The binder covered a patch of Holliday junction resolvase made of β-strands, part of a helix and nearby loops. The strands offered mostly nonpolar side chains, with polar and charged groups around them.

Target sequence: MSTDKSIEIWDQVILGEPASKANSRRLVTIGGKPRVIKSKKALEYSKHFEQQARPPAEPITGDVKLAVTIWYATRRPDLDPSLIMDLLQKVGVIENDRQIKEIHAVHDLDKENPRAAIRITKLTAD

Starting minibinder: QLKFYNLSPEETKEVLAEARAVEAELKKDGDKIAAFRKLQDRMEAYMKKKGIPPRAFYEFYLLLRQ

The predicted pose of the binder on its target:
């Protein structure tokens, strides 16, 4: 077992309701060709995520577990942490979302305060 | 149960009271995200001053929502 001074756990609450992967993109036609762009909901959530995030001084390296509870405003959205995974990479909590080897995701409800509680934990090799 | 970083019951109550006071002050802000960022900044600074890891704030925040 190695002695490691790097951060092994990161957790944060982020306000807002994430778009699902399906609702994060729009298919549009530009110059006669189909193109994929981000939806307004995904862009707005991403902006707010970036405003709230407090990543560690250095991204967490190696294999990680993601534990996330998402409080949606209604029951309609599917539980989908994929946009959060992309944003964790973008803001520098992790180097690459391929590091995520385990996911524990929970769907919950809060009409007044939609939010996500997010925890990244380094996985230990045995 | 929430894990507290070796905080006494008195320290836990003090942190919760500070978080409630800061949140109440920011309640008047019309921009929820800006208010939450201010809450994050003030609570992280408060915890750093107290020798509590700033990340612990998020466990306290979830407790406030119960």
């Amino acid at each position: 077992m190695s002695t490691d001074k790097s951060i092994e756990i990161w957790d944060q609450v982020i306000l807002g309701e994430p778009a699902s992967k399906a609702n994060s993109r729009r298919l549009v036609t530009i110059g006669g060709k189909p193109r994929v762009i981000k939806s307004k909901k995904a862009l707005e959530y991403s902006k707010h995520f970036e405003q709230q995030a407090r990543p560690p001084a250095e991204p967490i390296t190696g294999d990680v577990k993601l534990a996330v509870t998402i409080w949606y405003a209604t029951r309609r959205p599917d539980l989908d942490p994929s946009l959060i995974m992309d944003l964790l990479q973008k803001v520098g909590v992790i180097e690459n979302d391929r590091q995520i080897k385990e996911i524990h995701a929970v769907h919950d409800l809060d009409k007044e305060n939609p939010r996500a509680a997010i925890r990244i934990t380094k996985l230990t090799a045995d | 149960q929430l894990k507290f970083y070796n905080l006494s019951p008195e320290e836990t109550k003090e942190v919760l009271a500070e978080a409630r006071a800061v949140e109440a002050e920011l309640k008047k802000d019309g921009d929820k995200i800006a208010a939450f960022r201010k809450l994050q900044d003030r609570m992280e600074a408060y915890m750093k001053k107290k020798g509590i890891p700033p990340r612990a704030f998020y466990e306290f925040y979830l407790l406030l929502r119960q």

No binder here was made or tested, so all structures and binding effects are predictions. The binder met the target with its second and third helices. Each mutant was built from and compared with the reference, the best design up to that point.

## Mutant 1: Q40L

Think of Q40L as a predicted downgrade to binding. The binder's Gln40, on the second helix, had hydrogen-bonded to the backbone of target Gln52. A leucine side chain cannot make that bond, which may explain the loss, although the mutant could not be placed reliably on the target.

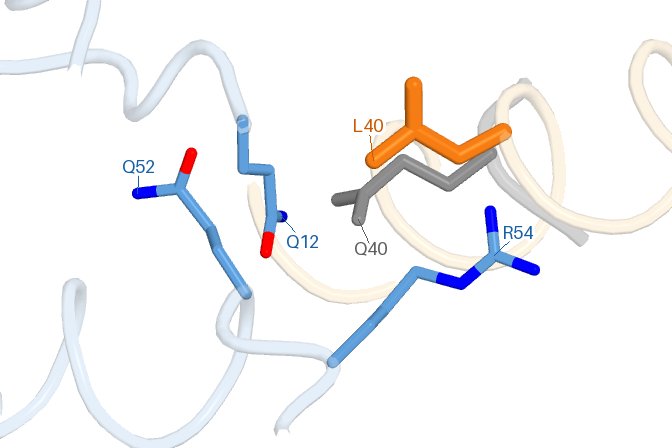
Q40L near target Gln12, Gln52 and Arg54, with the old side chain in gray, the new one in orange and target residues in blue. In every panel, a dashed line is a polar contact in that particular model; a bond that most other predictions lack is treated as absent in the text.

## Mutant 2: Q40Y

The Q40Y form of the binder was predicted to grip the target less tightly. Tyrosine can donate a hydrogen bond, but its rigid ring may have kept it from reaching the target backbone as glutamine had. The pose was again uncertain.

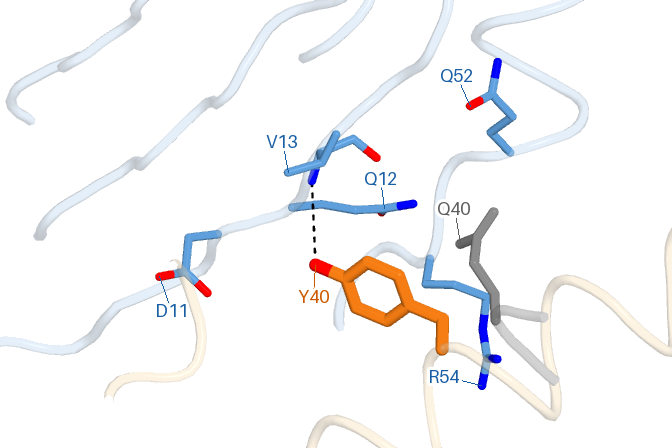
Q40Y near target Asp11, Gln12, Val13, Gln52 and Arg54.

## Mutant 3: F36L and E59L

Our calculations indicated that F36L with E59L disfavored complex formation. The binder's Phe36 had rested against target Val13, Leu15 and Gln52, while its Glu59, on the third helix, had formed a salt bridge with target Arg119. The leucines offered less surface at one site and no charge at the other. No dependable pose emerged, and their effects could not be separated.

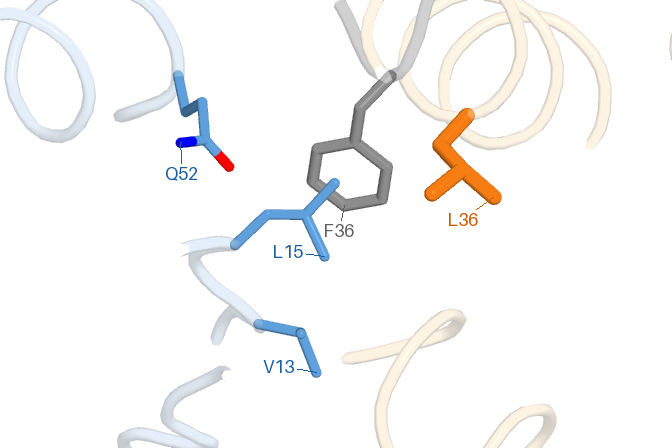
F36L beside target Val13, Leu15 and Gln52.

## Mutant 4: R55Y and R65S

With R55Y and R65S, the binder was expected to bind less tightly. On its third helix, Arg55 had touched target Trp10 and paired with Asp11, and Arg65 had lain against target Arg115. Losing either the charge pair or the long side chain at 65 could have mattered, but the new contacts were unresolved.

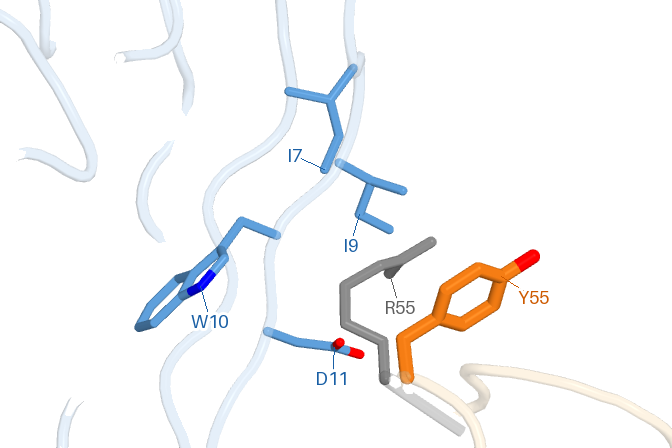
R55Y laid onto the reference pose, with target Ile7, Ile9, Trp10 and Asp11.

## Mutant 5: E44N and Y58A

The mutant carrying E44N and Y58A bound less strongly than the reference in the prediction, with no clear pose. The binder's Glu44 had only grazed target Arg54, whereas its Tyr58 had hydrogen-bonded to target Gln12 and covered Gln12 and Val13. Removal of the ring was the likelier cause, though not an isolated one.

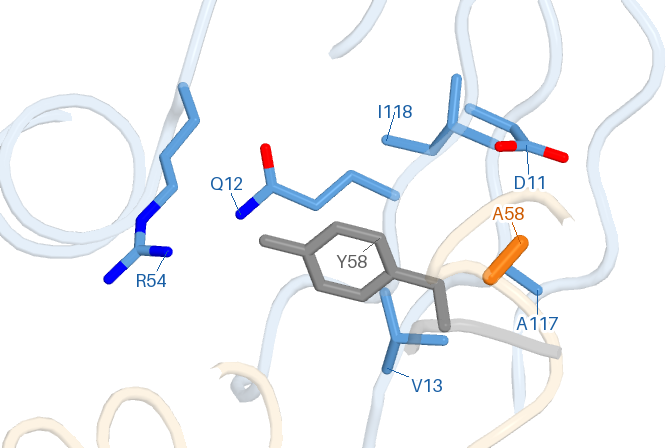
Y58A among target Asp11, Gln12, Val13, Arg54, Ala117 and Ile118.

## Mutant 6: E44D and Y58K

E44D with Y58K amounted to a downgrade in predicted binding. Aspartate kept the charge at binder position 44 on a shorter arm. Lysine at 58 replaced a flat ring with a flexible, charged chain, plausibly a poor cover for target Val13. The placement was too doubtful to confirm this.

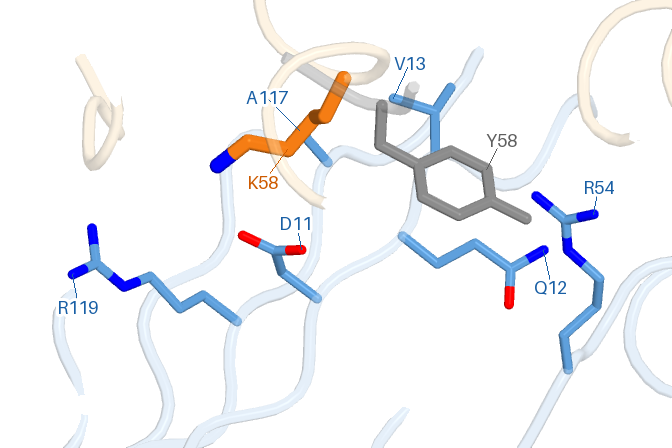
Y58K among target Asp11, Gln12, Val13, Arg54, Ala117 and Arg119.

## Mutant 7: K32V and R55V

The form with K32V and R55V had a weaker computed grip on the target and no trustworthy pose. The binder's Lys32, on the second helix, had hydrogen-bonded to the backbone of target Glu112. Valine side chains could replace neither that bond nor the salt bridge from Arg55 to target Asp11, so either substitution might have been responsible.

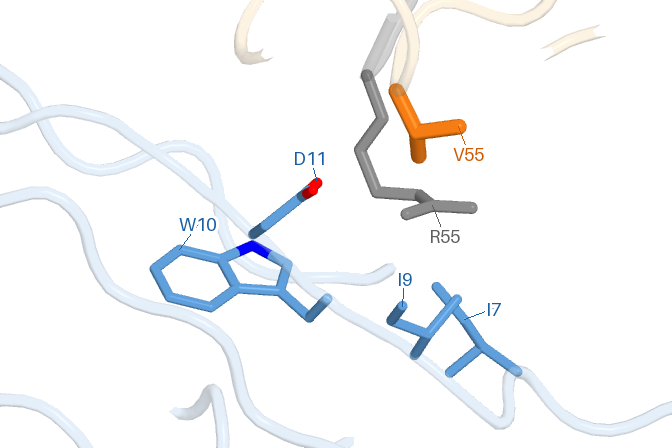
R55V laid onto the reference pose, with target Ile7, Ile9, Trp10 and Asp11.

## Mutant 8: Y58S

Calculations indicated that Y58S disfavored the complex, and they left its geometry uncertain. Serine kept a hydroxyl but lost the ring that had covered target Gln12 and Val13. Together with the alanine and lysine mutants, this single substitution suggested that binder position 58 needed a broad packing surface.

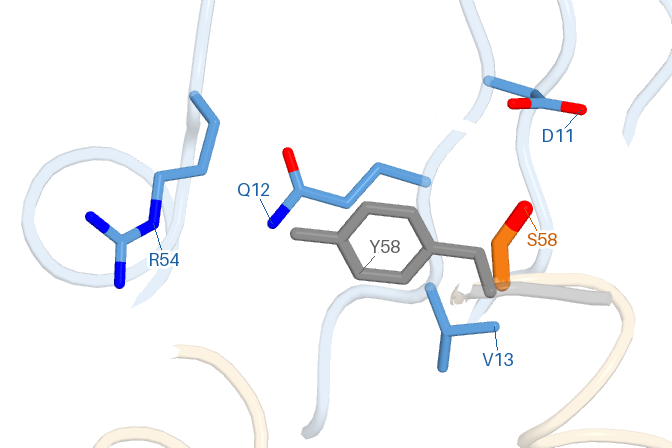
Y58S near target Asp11, Gln12, Val13 and Arg54.

## Mutant 9: K32V and D41E

With K32V and D41E, binding was expected to be far weaker. The binder lost its lysine for target Glu112, and its Asp41, which had formed a salt bridge with target Arg54, grew by one carbon. The drop exceeded that of the earlier K32V pair, hinting that length mattered at 41, but D41E was not tried alone and the pose was unreliable.

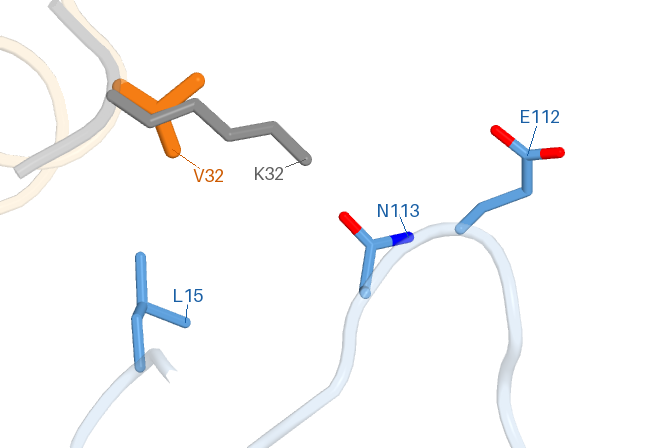
K32V near target Leu15, Glu112 and Asn113.

## Mutant 10: E59P

The E59P mutant was predicted to bind about as strongly as the reference, which was retained. The binder's Glu59 had paired with target Arg119 but also sat near the negative target Asp11. Proline made no lasting contact, so an attraction and a repulsion may have vanished together.

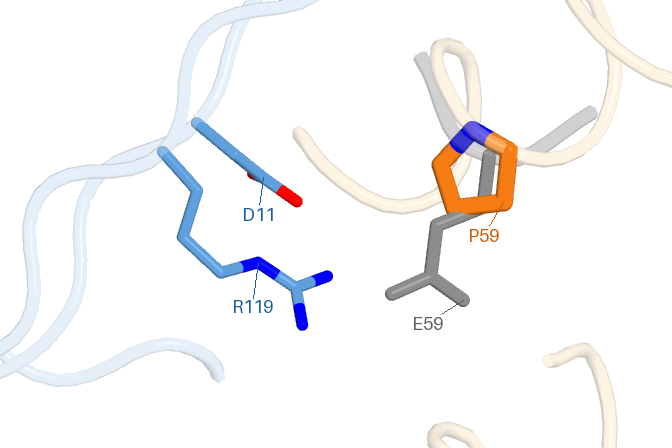
E59P near target Asp11 and Arg119.

## Mutant 11: K32T

Think of K32T as a step down in predicted binding. Threonine can hydrogen-bond, but it was probably too short to reach the backbone of target Glu112 as lysine had. Although the pose was unsettled, this mutant showed that replacing the binder's Lys32 alone carried a cost.

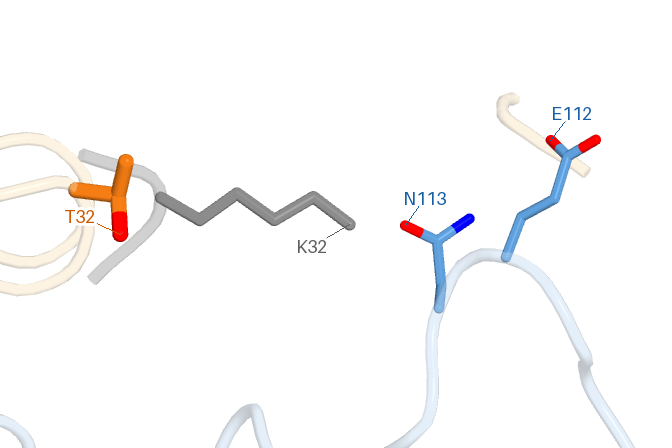
K32T near target Glu112 and Asn113.

## Mutant 12: Y58F

The Y58F form was predicted to grip the target far more tightly, and it became the reference. Binder position 58 lost its hydrogen bond to target Gln12, but the ring now touched Asp11, Ala117 and Ile118 as well as Gln12 and Val13. Burying a hydroxyl is costly unless it is well paired, so removing it probably let the ring settle against the strands. The gain came even though the binder's Arg55 lost contact with target Trp10.

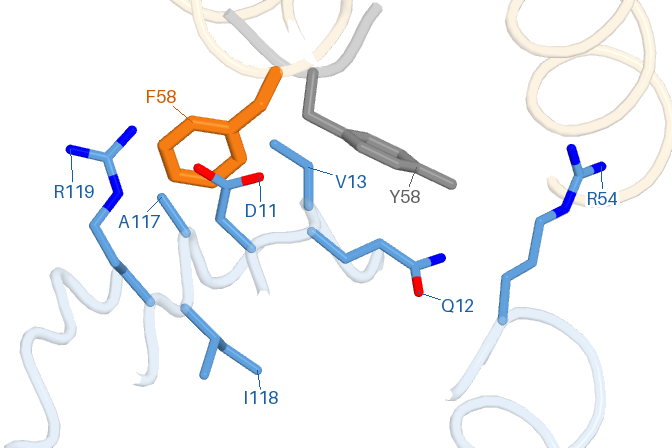
Y58F among target Asp11, Gln12, Val13, Arg54, Ala117, Ile118 and Arg119.

## Mutant 13: I33T and L62Q

Our calculations indicated that I33T with L62Q strongly disfavored complex formation, leaving no credible pose. The binder's Ile33 had leaned on target His48 and Gln52, and its Leu62 on target Trp71 and Ala117. Both substitutions put polar groups where nonpolar ones had packed, a likely penalty that could not be divided between them.

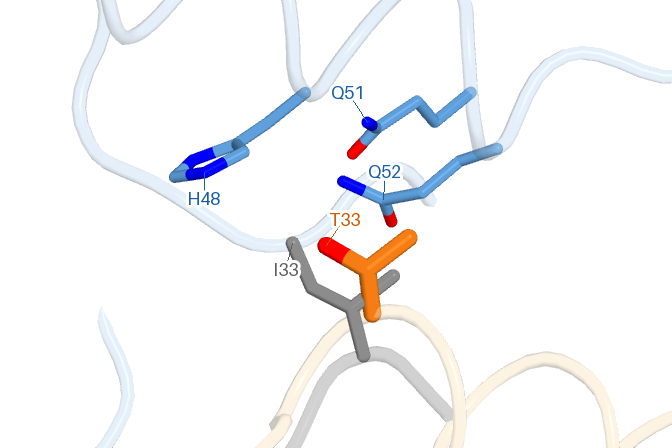
I33T beside target His48, Gln51 and Gln52.

## Mutant 14: Y61W

With Y61W, the binder was expected to bind much less tightly. Its Tyr61, on the third helix, had lain over target Val13 and Leu15. Tryptophan is also aromatic, but its double ring may have been too bulky there. With the pose in doubt, crowding remained a conjecture.

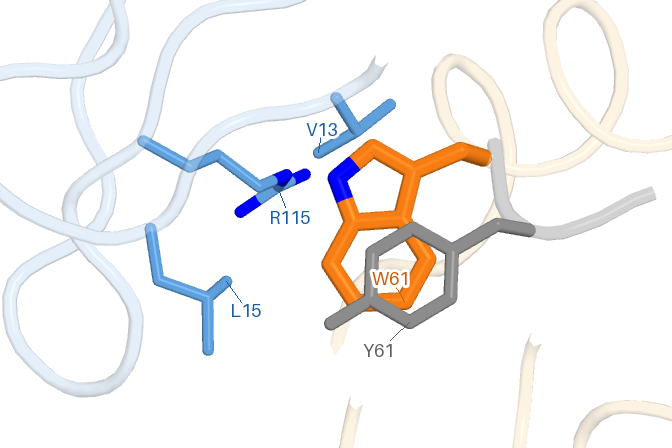
Y61W near target Val13, Leu15 and Arg115.

## Mutant 15: R37Q

The R37Q mutant bound far less strongly than the reference in the model. The binder's Arg37 had sat near the like-charged target Arg54. Glutamine removed that repulsion, hydrogen-bonded to the backbone of target Gln51, and bonded to Arg54 through its own backbone. Elsewhere, the binder's Arg65 came close to the positive target Arg115. These mostly favorable changes did not explain so large a loss.

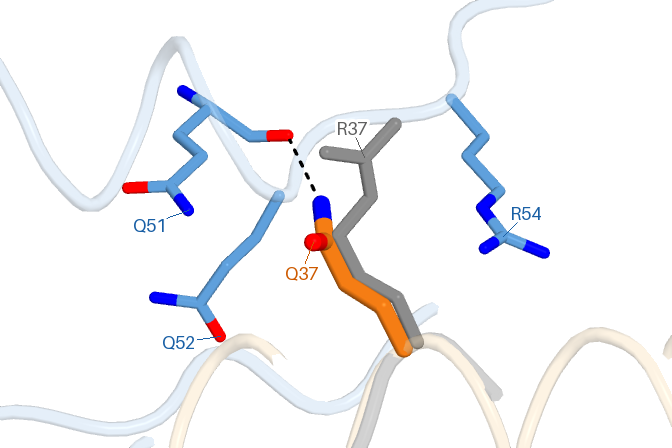
R37Q near target Gln51, Gln52 and Arg54.

## Mutant 16: K32L and Q40N

K32L with Q40N was a large downgrade in predicted binding, with no secure placement. Leucine could not keep the bond from the binder's Lys32 to target Glu112. Asparagine shortened the binder's Gln40, which in this reference simply rested on target Arg54. Both positions may have needed a long polar side chain.

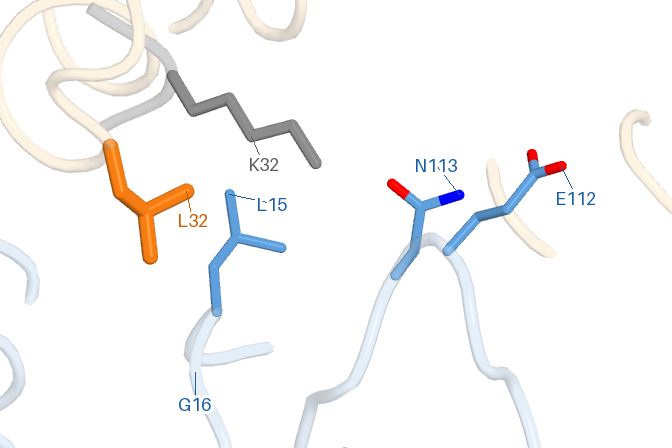
K32L near target Leu15, Gly16, Glu112 and Asn113.

## Mutant 17: F4A and Q40R

The form with F4A and Q40R had a tighter predicted grip and became the reference, keeping Phe58. Binder position 4, in a loop, made no stable target contact before or after. Arg40 kept the packing against target Arg54 and restored the hydrogen bond to the backbone of target Gln52. That bond may have outweighed the repulsion between the arginines, though this pair alone could not assign the credit.

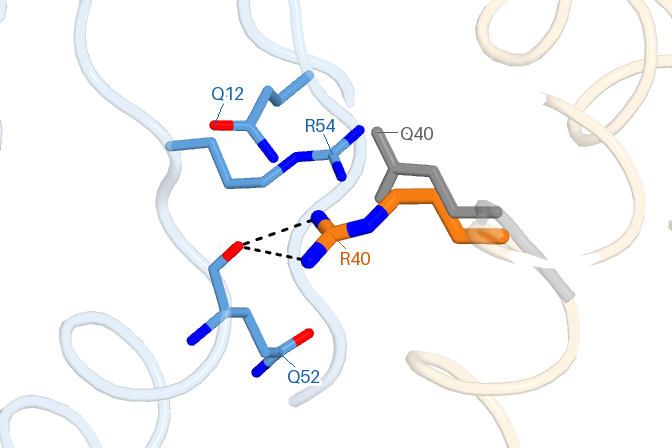
Q40R near target Gln12, Gln52 and Arg54.

## Mutant 18: R40Q

Calculations indicated that R40Q strongly disfavored the complex, so arginine stayed. Glutamine still touched target Arg54 and relieved the charge repulsion, but it lost the bond to the backbone of target Gln52. Because the binder kept Ala4, this reversal isolated Arg40 as a real contributor to predicted binding.

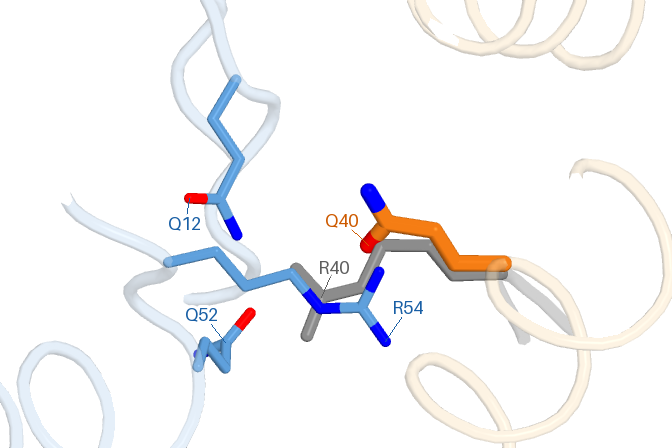
R40Q near target Gln12, Gln52 and Arg54.

## The complex as a whole

The best design was mutant 17, carrying F4A, Q40R and Y58F. It had a confidently modelled interface and was predicted to bind far better than the starting binder.

Final sequence: QLKAYNLSPEETKEVLAEARAVEAELKKDGDKIAAFRKLRDRMEAYMKKKGIPPRAFFEFYLLLRQ

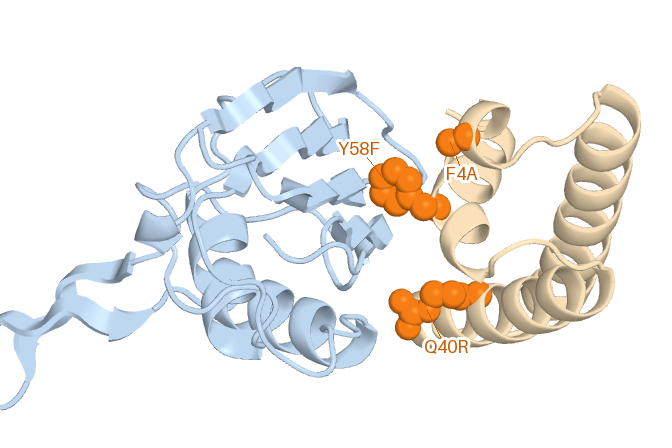
The final complex, with the target in pale blue, the binder in pale orange and side chains that differ from the start as orange spheres.

The predictions favored a nonpolar center over the target's strands. Phenylalanine suited binder position 58, against target Val13 and Ala117, better than tyrosine did. The binder's Phe36 and Tyr61 covered target Val13 and Leu15, its Leu62 met Trp71 and Ala117, and its Ile33 reached the target helix. Of these four, only position 61 was varied alone.

At the edges, the predictions favored long hydrogen-bond donors aimed at target backbone: Lys32 to Glu112, Arg37 to Gln51 and Arg40 to Gln52. The binder's Asp41 and Glu44 paired with target Arg54, perhaps offsetting the nearby positive charges, and its Arg55 paired with target Asp11. The salt bridge from the binder's Glu59 appeared dispensable in the starting design.

The predictions argued against small or charged residues at 58, tryptophan at 61, and shorter or nonpolar residues at 32 and 40. Making 33 and 62 polar together also fared poorly, as did swapping the arginine at 37 or 40 for glutamine, even though that relieved a repulsion.